# Binding a surface split between lysines and glutamates: swaps on a small helical binder

This site poses a charge problem. One part of the target's surface is rich in lysine and arginine, another in glutamate, and there is only a small apolar patch to bury. A binder needs the right charge in each place, plus enough greasy contact to hold on. The target is the large ribosomal subunit protein eL18, and the binder is a 65-residue miniprotein.

Nothing here is measured: the structures are modelled, and each effect comes from comparing the interface scores that a structure prediction model gives.

Target sequence: MVTLSHKITGPSNFYVRKLIRDLWKTKRNIWRQISKKLSGSRKNRVEANLKRINNKTQEGDVIVIPGKVLGNGTLDHRVTIACLDCSRNAREKITNSGSTLLSIEELLAENPEGSGVKIFY

Starting binder: DDDDELSLRYLARAYAKVARRKFPGAGRRELRRLIREGFYRFLRRYFPDLSDRAVRRGMRAVAQQ

This is the structural model for those sequences.
């Protein structure tokens, strides 16, 4: 049994702590699942490069990544990507491909029901 | 408390940003009305446990966006 709560400190950790709380406060399963994933150990957060995203998504997909997007690879179709963090290289490639990059709270604001949203692991 | 206010500011900023993208042709006053009314319904529907005070703080935050 894990008896210790994980600790979140600093400004970026403060932001993530608030996001975890906001996502949990919704009455929607998808946002609560993301909240749970972000609440776990930081080592368990997703790191996804564009090659893996490209291989596992299709044109028009909307995904939420509870973690960071890295710049290795390219996107050859349009995807809406919500993530916690994104490298500069990845951000440029996503934008140049015509894809959409959002914060998780922006996706929540745009689609609070979570319809059609896929959690990317 | 201050943590609750900060959270609502992040949500308000995100909501306003999404609204501007969705209604690029709207005038400033019309957009402000759409955002205010939409954010109130958003908070009441998806954050039902927020106190009336927290909702009022959120409405002030979105008005500043």
């Amino acid at each position: 049994m894990v008896t210790l709560s994980h600790k979140i400190t600093g400004p970026s950790n403060f932001y993530v702590r608030k996001l975890i709380r906001d996502l949990w406060k919704t009455k929607r399963n998808i946002w609560r699942q993301i909240s749970k994933k972000l609440s776990g150990s930081r080592k368990n957060r997703v790191e996804a490069n564009l090659k893996r995203i490209n291989n596992k998504t299709q044109e028009g997909d909307v995904i939420v990544i509870p973690g960071k997007v890295l710049g290795n690879g390219t996107l050859d179709h349009r995807v809406t990507i919500a993530c916690l963090d994104c490298s500069r290289n990845a951000r440029e490639k996503i934008t140049n491909s015509g894809s959409t990059l959002l914060s998780i709270e922006e996706l929540l604001a745009e689609n609070p029901e979570g319809s059609g949203v896929k959690i990317f692991y | 408390d201050d943590d609750d206010e900060l959270s609502l500011r992040y949500l308000a900023r995100a909501y306003a940003k999404v609204a501007r993208r969705k209604f690029p042709g709207a005038g400033r006053r019309e957009l402000r009305r759409l955002i205010r009314e939409g954010f109130y319904r958003f908070l009441r529907r998806y954050f039902p446990d927020l106190s009336d005070r927290a909702v009022r703080r959120g409405m002030r935050a979105v008005a500043q966006q």

On the target, Lys18, Arg21, Lys25, Lys27 and Arg28 supply the positive charge, with Asp22 among them. Glu105, Glu106, Glu110 and Glu113 supply the negative charge, and Leu108, Ala109 and Pro112 form the apolar patch. The starting binder sets an acidic N-terminal tail near the basic residues, helix 1 along the glutamates, and Phe42, Arg45, Tyr46 and Phe47 around the rest. It is the first baseline.

## Lysine in place of Asp4, aspartate in place of Leu11

This design carries both swaps, and predicted affinity is far lower, so the baseline stays. In the baseline, Asp4 in the tail forms a salt bridge with the target's Arg21, and Leu11 in helix 1 packs against the target's Asp22. The model finds no bound arrangement it trusts for the new design, so there are no new contacts to read. A likely reason is like charge: lysine would face Arg21, and aspartate would face Asp22. The two effects can't be separated.

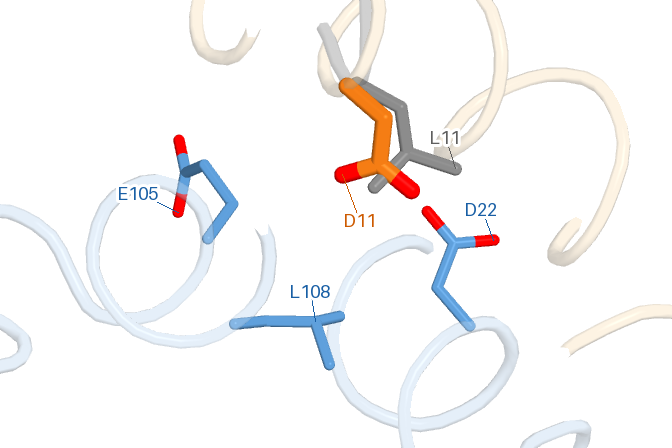
Aspartate in place of Leu11, laid onto the earlier design's pose, with the old side chain gray, the new one orange, and the target's Asp22, Glu105 and Leu108 blue. Throughout, dashed lines are the polar contacts of just the one model drawn; the text follows the consensus of the predictions, so the two can differ.

## Arginine in place of Tyr10

This single swap in helix 1 comes out ahead in the prediction and becomes the new baseline. Tyr10 only packs against the target's Tyr15. Arg10 keeps that packing, adds a hydrogen bond to Tyr15 and forms a salt bridge with the target's Glu105. The inference is that a strongly polar side chain suits this spot, beside a glutamate, better than tyrosine does.

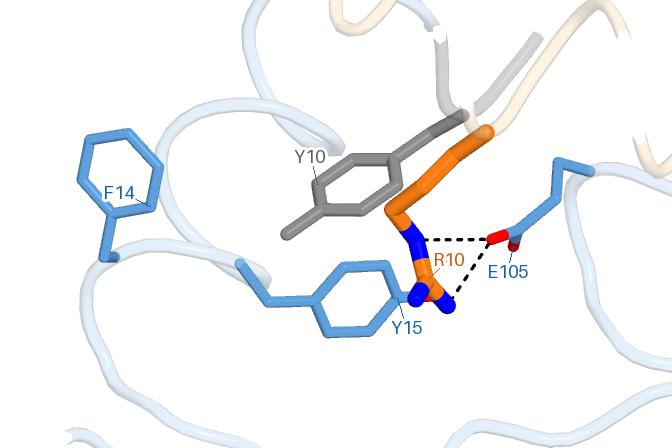
Arginine in place of Tyr10, with the target's Phe14, Tyr15 and Glu105.

## Phenylalanine in place of Glu5, valine in place of Phe42

With both swaps in, computed binding stays about level, and the baseline is kept. Position 5, in the tail, has no steady contact with the target before or after. In helix 2, Phe42 packs on the target's Leu108, Ala109 and Pro112, while Val42 packs on Lys18 instead. That change of partner reflects a different overall pose, so this isn't a clean comparison of phenylalanine with valine in one pocket. The contacts don't explain why the two poses come out even.

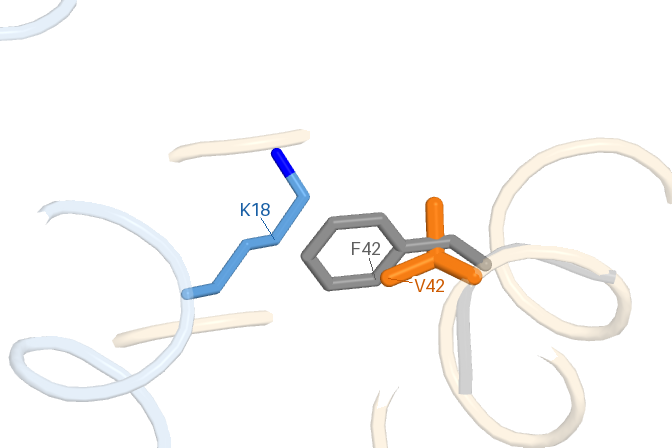
Valine in place of Phe42, with the old binder laid onto the new pose, near the target's Lys18.

## Tyrosine in place of Arg10, arginine in place of Lys17

This design underperforms in silico, and the baseline stays. Tyr10 packs on the target's Tyr15 and Lys18 but loses the hydrogen bond to Tyr15 and the salt bridge with Glu105. One helical turn or so further along, Arg17 keeps the salt bridge that Lys17 makes with the target's Glu106, though not its packing there. The binder's own Arg21 also trades a salt bridge with the target's Glu110 for one with Glu106. Losing the charged group at position 10 probably matters, but Arg17 came along with it and may share the blame.

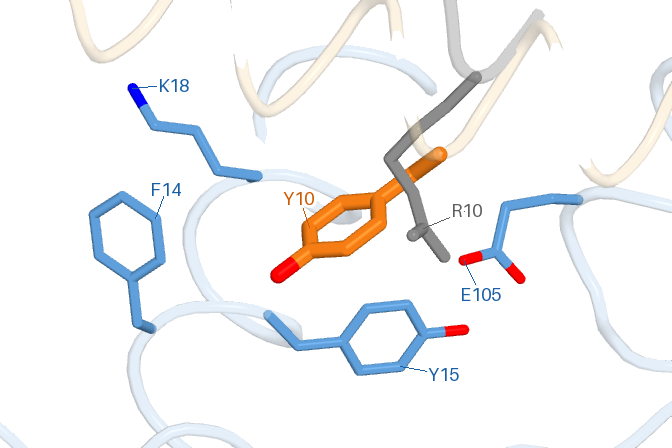
Tyrosine in place of Arg10, with the target's Phe14, Tyr15, Lys18 and Glu105.

## Glutamate in place of Asp49

Predicted affinity is lower with this swap, and the baseline is unchanged. Asp49 sits in the loop after helix 2 and forms a salt bridge with the target's Lys27. Glu49 forms the same one. The charge is identical and the side chain is only slightly longer, so the listed contacts don't account for the loss.

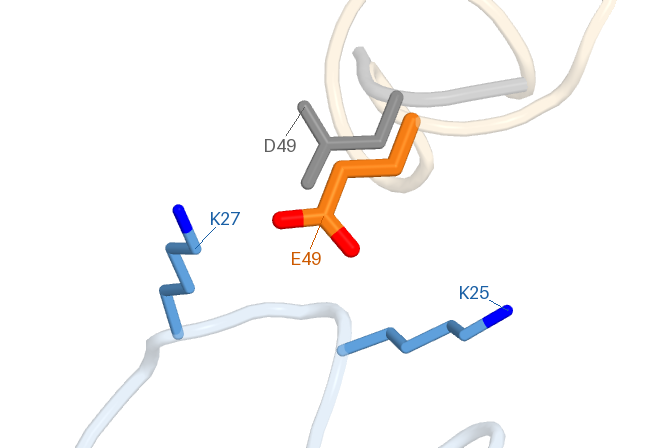
Glutamate in place of Asp49, with the target's Lys25 and Lys27.

## Asparagine in place of Asp3, tyrosine in place of Phe47

The pair comes out roughly even with the baseline in the prediction, so nothing is carried forward. Asp3 makes only slight contact with the target's Phe14, Lys18 and Arg21, and Asn3 keeps just a light touch on Lys18. In the loop after helix 2, Phe47 packs on the target's Asp22, Lys25 and Thr26. Tyr47 keeps all of that, and its side chain adds a hydrogen bond to the backbone of Asp22. Meanwhile Phe42 loses its packing on Leu108. Small gains and losses may cancel, though the pair can't show which swap does what.

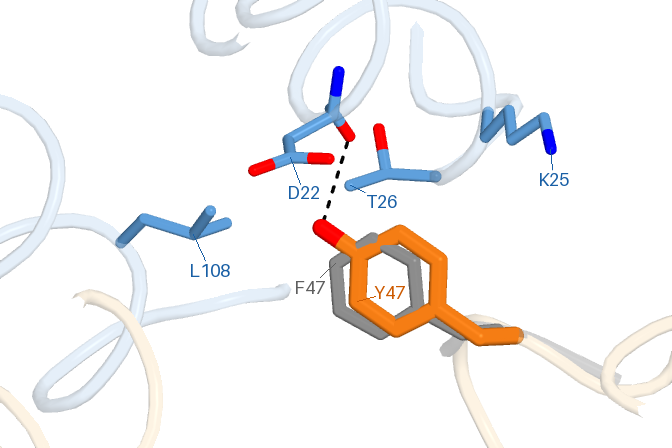
Tyrosine in place of Phe47, with the target's Asp22, Lys25, Thr26 and Leu108.

## Proline in place of Ser7, leucine in place of Phe47

Here computed binding goes down, and the baseline holds. Ser7, in the tail, lightly contacts the target's Lys18 and Asp22; Pro7 packs on Lys18 but no longer reaches Asp22. Leu47 still packs on Asp22 and Lys25 but gives up Thr26. A smaller side chain without an aromatic ring covers less surface, which may explain part of the drop. Proline's share is unknown.

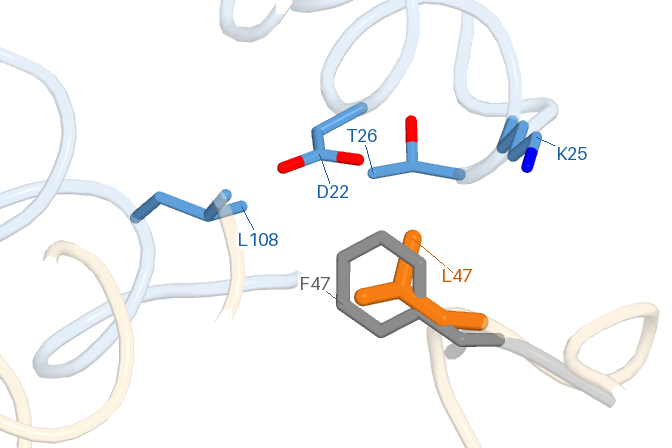
Leucine in place of Phe47, with the target's Asp22, Lys25, Thr26 and Leu108.

## Glutamine in place of Arg45

This swap in helix 2 is expected to reduce affinity, and the baseline stays. Arg45 has a mixed setting: it forms a salt bridge with the target's Glu113 but also lies close to the like-charged Arg28. Gln45 has no charge and touches Glu113 only lightly. Elsewhere, the binder's Asp3 gains a salt bridge with the target's Arg21, while the binder's Arg21 loses its own with Glu110. The simplest inference is that the attraction to Glu113 is worth more than the relief from Arg28.

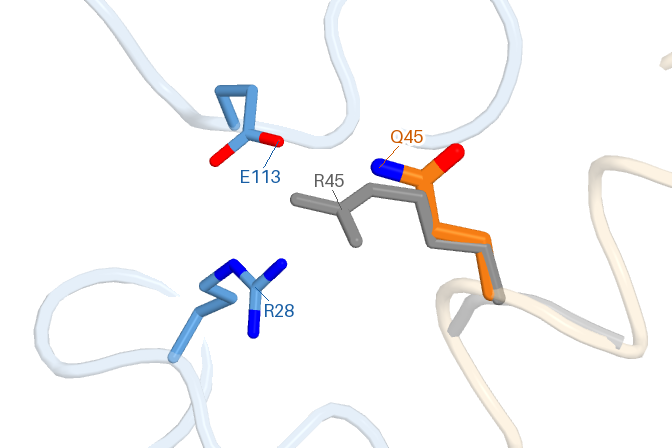
Glutamine in place of Arg45, with the target's Arg28 and Glu113.

## Alanine in place of Asp4, isoleucine in place of Tyr15

Together these swaps leave the design far behind in the prediction, and the baseline is kept. Ala4 can't form the salt bridge that Asp4 makes with the target's Arg21, and it has no steady contact of its own. In helix 1, Ile15 packs on the target's Ala109 just as the binder's Tyr15 does. Arg10 also loses its salt bridge with Glu105. Fewer charge pairs may be part of the reason, but neither swap can be singled out.

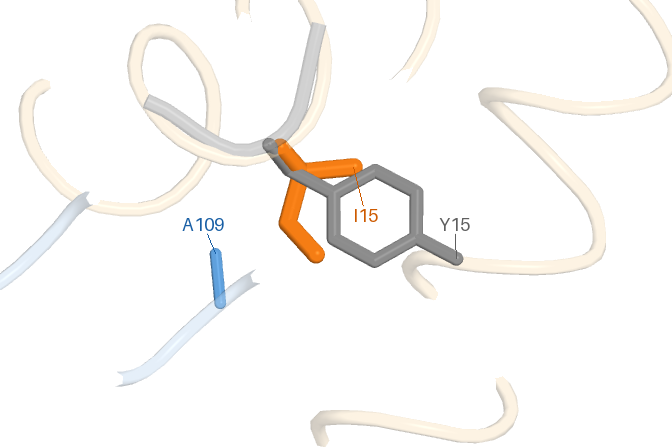
Isoleucine in place of the binder's Tyr15, with the target's Ala109.

## Isoleucine in place of Phe47

On its own, this swap underperforms in silico, and the baseline remains. Phe47 packs on the target's Asp22, Lys25 and Thr26, while Ile47 keeps only Lys25. Asp49 picks up some packing on Lys25, and Arg10 loses its salt bridge with Glu105. With no second swap to confuse matters, the likely reason is that a branched aliphatic side chain is too small to replace the flat, broad ring here.

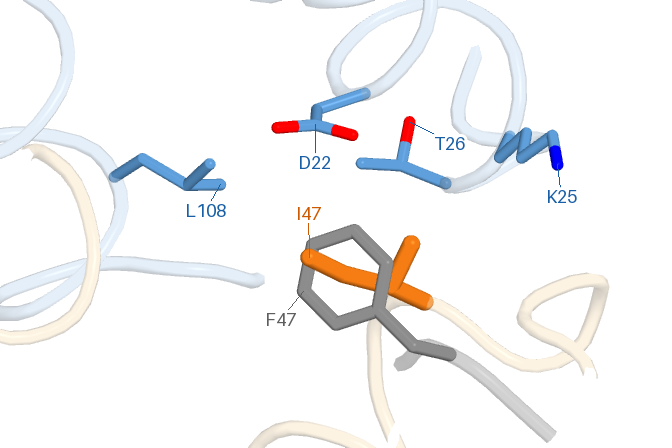
Isoleucine in place of Phe47, with the target's Asp22, Lys25, Thr26 and Leu108.

## Valine in place of Asp4, lysine in place of Glu5

Predicted affinity falls with this pair, and the baseline stays. Val4 gives up the salt bridge with the target's Arg21 and finds no steady contact. Position 5 has none before or after. The tail as a whole becomes less acidic near a basic stretch of the target, which plausibly weakens the attraction, though the pair doesn't say which swap costs more.

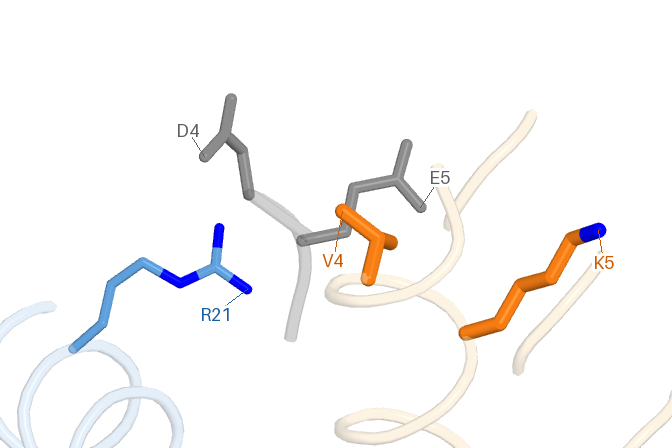
Valine in place of Asp4 and lysine in place of Glu5, with the old binder laid onto the new pose, near the target's Arg21.

## Lysine in place of Ala14

This single swap in helix 1 puts the design far behind in the prediction, and the baseline is unchanged. Ala14 packs closely on the target's Glu105 and Glu106. By charge alone, lysine looks like a good match for two glutamates, yet the model no longer settles on a pose it trusts. Size is the likelier issue: a long side chain has to fit where a single methyl group sat.

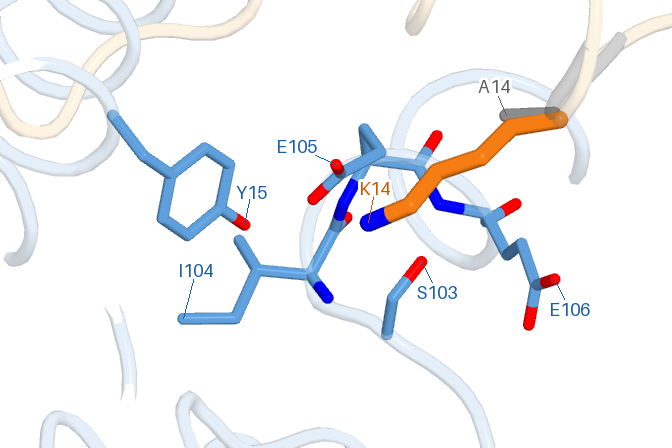
Lysine in place of Ala14, laid onto the earlier design's pose, with the target's Tyr15, Ser103, Ile104, Glu105 and Glu106.

## Valine in place of Leu6, tyrosine in place of Phe47

The two swaps together outperform the baseline in silico, and this design replaces it. Leu6, in the tail, has no steady contact, whereas Val6 packs on the target's Lys25. Tyr47 keeps the packing of Phe47 on Asp22, Lys25 and Thr26, and its side chain adds a hydrogen bond to the backbone of Asp22. There are costs: Asp4 loses its salt bridge with Arg21, and Arg10 now packs on Glu105 without a salt bridge. Extra contact around Lys25 and Asp22 may outweigh them, but the credit belongs to the pair.

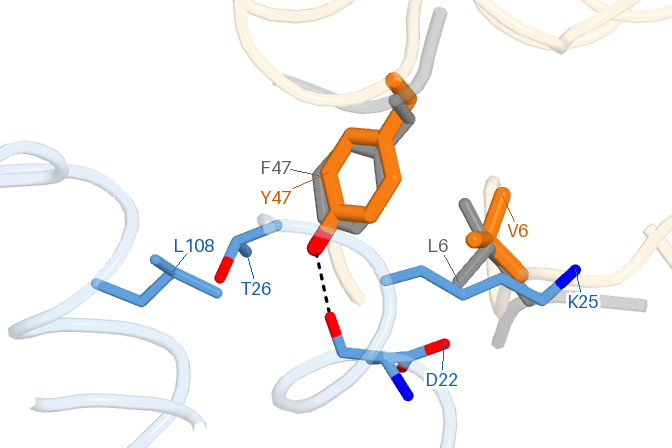
Tyrosine in place of Phe47 and valine in place of Leu6, with the target's Asp22, Lys25, Thr26 and Leu108.

## Tyrosine in place of Glu5

Computed binding barely moves with this swap, so the baseline stays. In the new baseline, Glu5 packs on the target's Lys25. Tyr5 does too, and its backbone hydrogen-bonds to Arg21, as does the backbone of Asp4. The added hydrogen bonds bring no predicted gain. Perhaps losing a negative charge beside lysine and arginine offsets them.

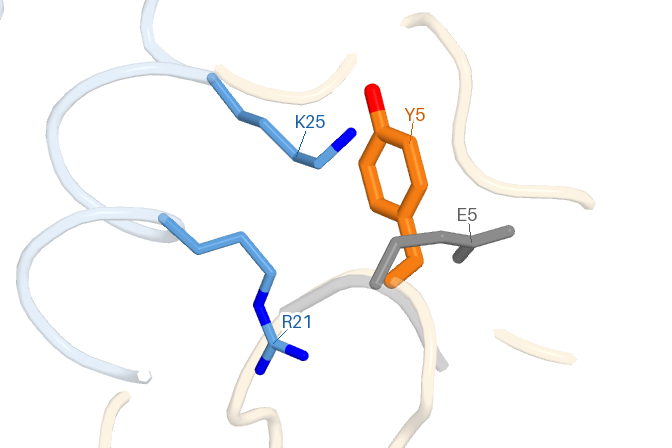
Tyrosine in place of Glu5, with the target's Arg21 and Lys25.

## Tyrosine in place of Lys17, arginine in place of Tyr47

With this pair, predicted affinity is far lower, and the baseline holds. Lys17 packs on and forms a salt bridge with the target's Glu106; Tyr47 packs on Asp22, Lys25 and Thr26 and hydrogen-bonds to the backbone of Asp22. The model offers no trustworthy pose for the new design. Charge is the likely trouble, since one swap removes a positive group facing a glutamate and the other brings one up to a lysine. Either could be responsible.

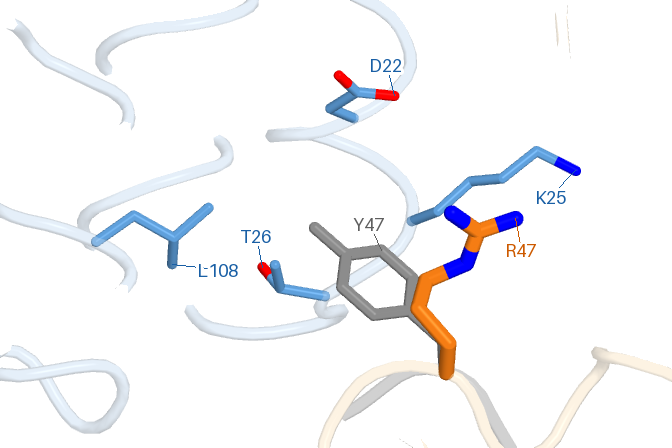
Arginine in place of Tyr47, laid onto the earlier design's pose, with the target's Asp22, Lys25, Thr26 and Leu108.

## Phenylalanine in place of Arg10

This design comes out behind in the prediction, and the baseline stays. Phe10 actually touches more: it packs on the target's Tyr15 and Glu105, as Arg10 does, and also on Leu19. Leu11 gains packing on Asp22 as well. More contact doesn't help here, probably because a purely apolar ring is a poor neighbor for a charged glutamate.

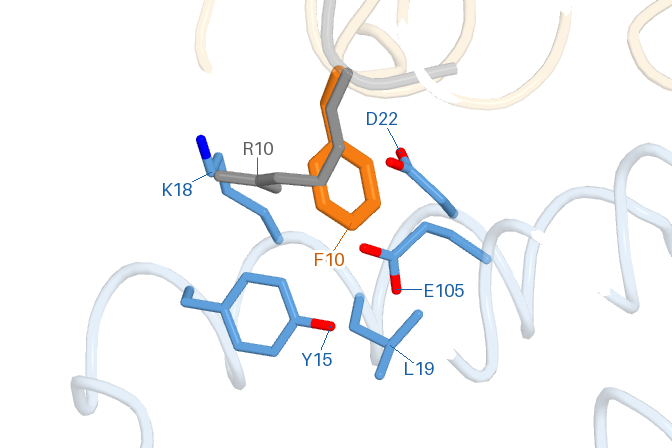
Phenylalanine in place of Arg10, with the target's Tyr15, Lys18, Leu19, Asp22 and Glu105.

## Lysine in place of Arg10

Predicted affinity is about the same, so the baseline is kept. Lys10 packs on the target's Tyr15 and Glu105, as Arg10 does, and adds a salt bridge with Asp22. It keeps the positive charge and the long reach, which fits an even result. The additional salt bridge earns nothing visible.

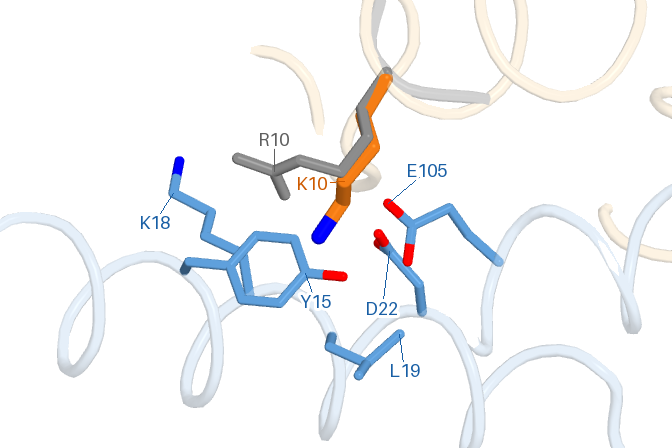
Lysine in place of Arg10, with the target's Tyr15, Lys18, Leu19, Asp22 and Glu105.

## Asparagine in place of Arg10

This swap, too, leaves computed binding roughly unchanged, and the baseline stays. Asn10 is shorter and uncharged, and it only grazes the target's Tyr15 and Glu105. That it still holds level suggests that being polar matters more at this position than carrying a charge or making broad contact.

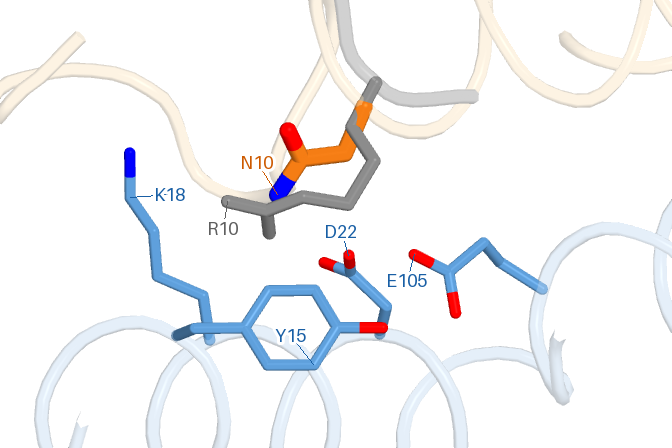
Asparagine in place of Arg10, with the target's Tyr15, Lys18, Asp22 and Glu105.

## Glycine in place of Arg45

Here the design falls far behind in silico, and the baseline is unchanged. Gly45 has no side chain, so the salt bridge with the target's Glu113 disappears and no steady contact replaces it. The pose shifts as well, so the loss may not be purely local. Still, the likely core of it is the missing positive group opposite Glu113.

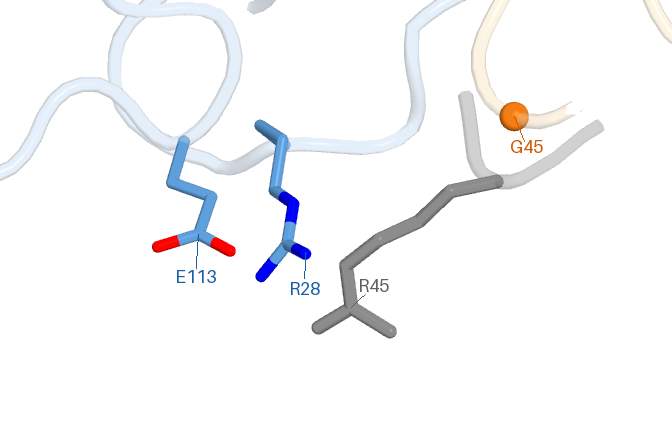
Glycine in place of Arg45, with the target's Arg28 and Glu113.

## The best design

The best design is the one with valine in place of Leu6 and tyrosine in place of Phe47, built on arginine in place of Tyr10. Its predicted affinity is far higher than the starting binder's, and its modelled interface is confident.

Final binder: DDDDEVSLRRLARAYAKVARRKFPGAGRRELRRLIREGFYRFLRRYYPDLSDRAVRRGMRAVAQQ

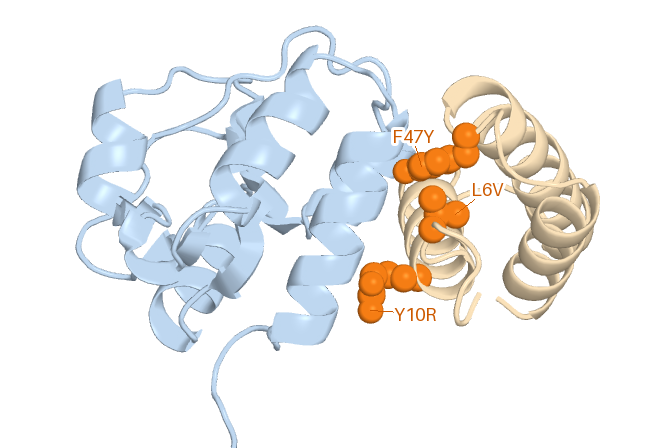
The whole final complex, with the target pale blue, the binder pale orange, and the side chains that differ from the start shown as orange spheres.

## What this target wants from a binder

The predictions favor matching each part of the surface with its own chemistry. Facing the target's glutamates, position 10 wants a strongly polar side chain: arginine, lysine and asparagine come out level, while phenylalanine falls behind, as does tyrosine in both comparisons, one of them alongside a second swap. Position 14 wants to stay small, since lysine there is predicted to be very costly despite its suitable charge. Position 17 is best left as lysine, which pairs with Glu106, although its replacements were only tried in company.

Position 45 wants arginine. Its link to Glu113 seems to outweigh the nearby Arg28, and both glutamine and glycine lose ground.

Position 47 wants an aromatic ring over Asp22, Lys25 and Thr26. Isoleucine alone is worse, and leucine and arginine fail in pairs. Tyrosine does at least as well as phenylalanine in the pairs tried, but was never tested alone. Asp49 is best kept, for reasons the contacts don't show.

In the tail, acidic residues suit the basic stretch in principle, and every design that replaces Asp4 loses ground. Each also carries another swap, though, and the best design does without Asp4's salt bridge, so that lesson is tentative. Tyr46 and Val18 make steady contacts in the final model but were never varied. The main things to avoid are positive charge facing Lys25 or Arg21, bulk at position 14, and apolar rings beside Glu105.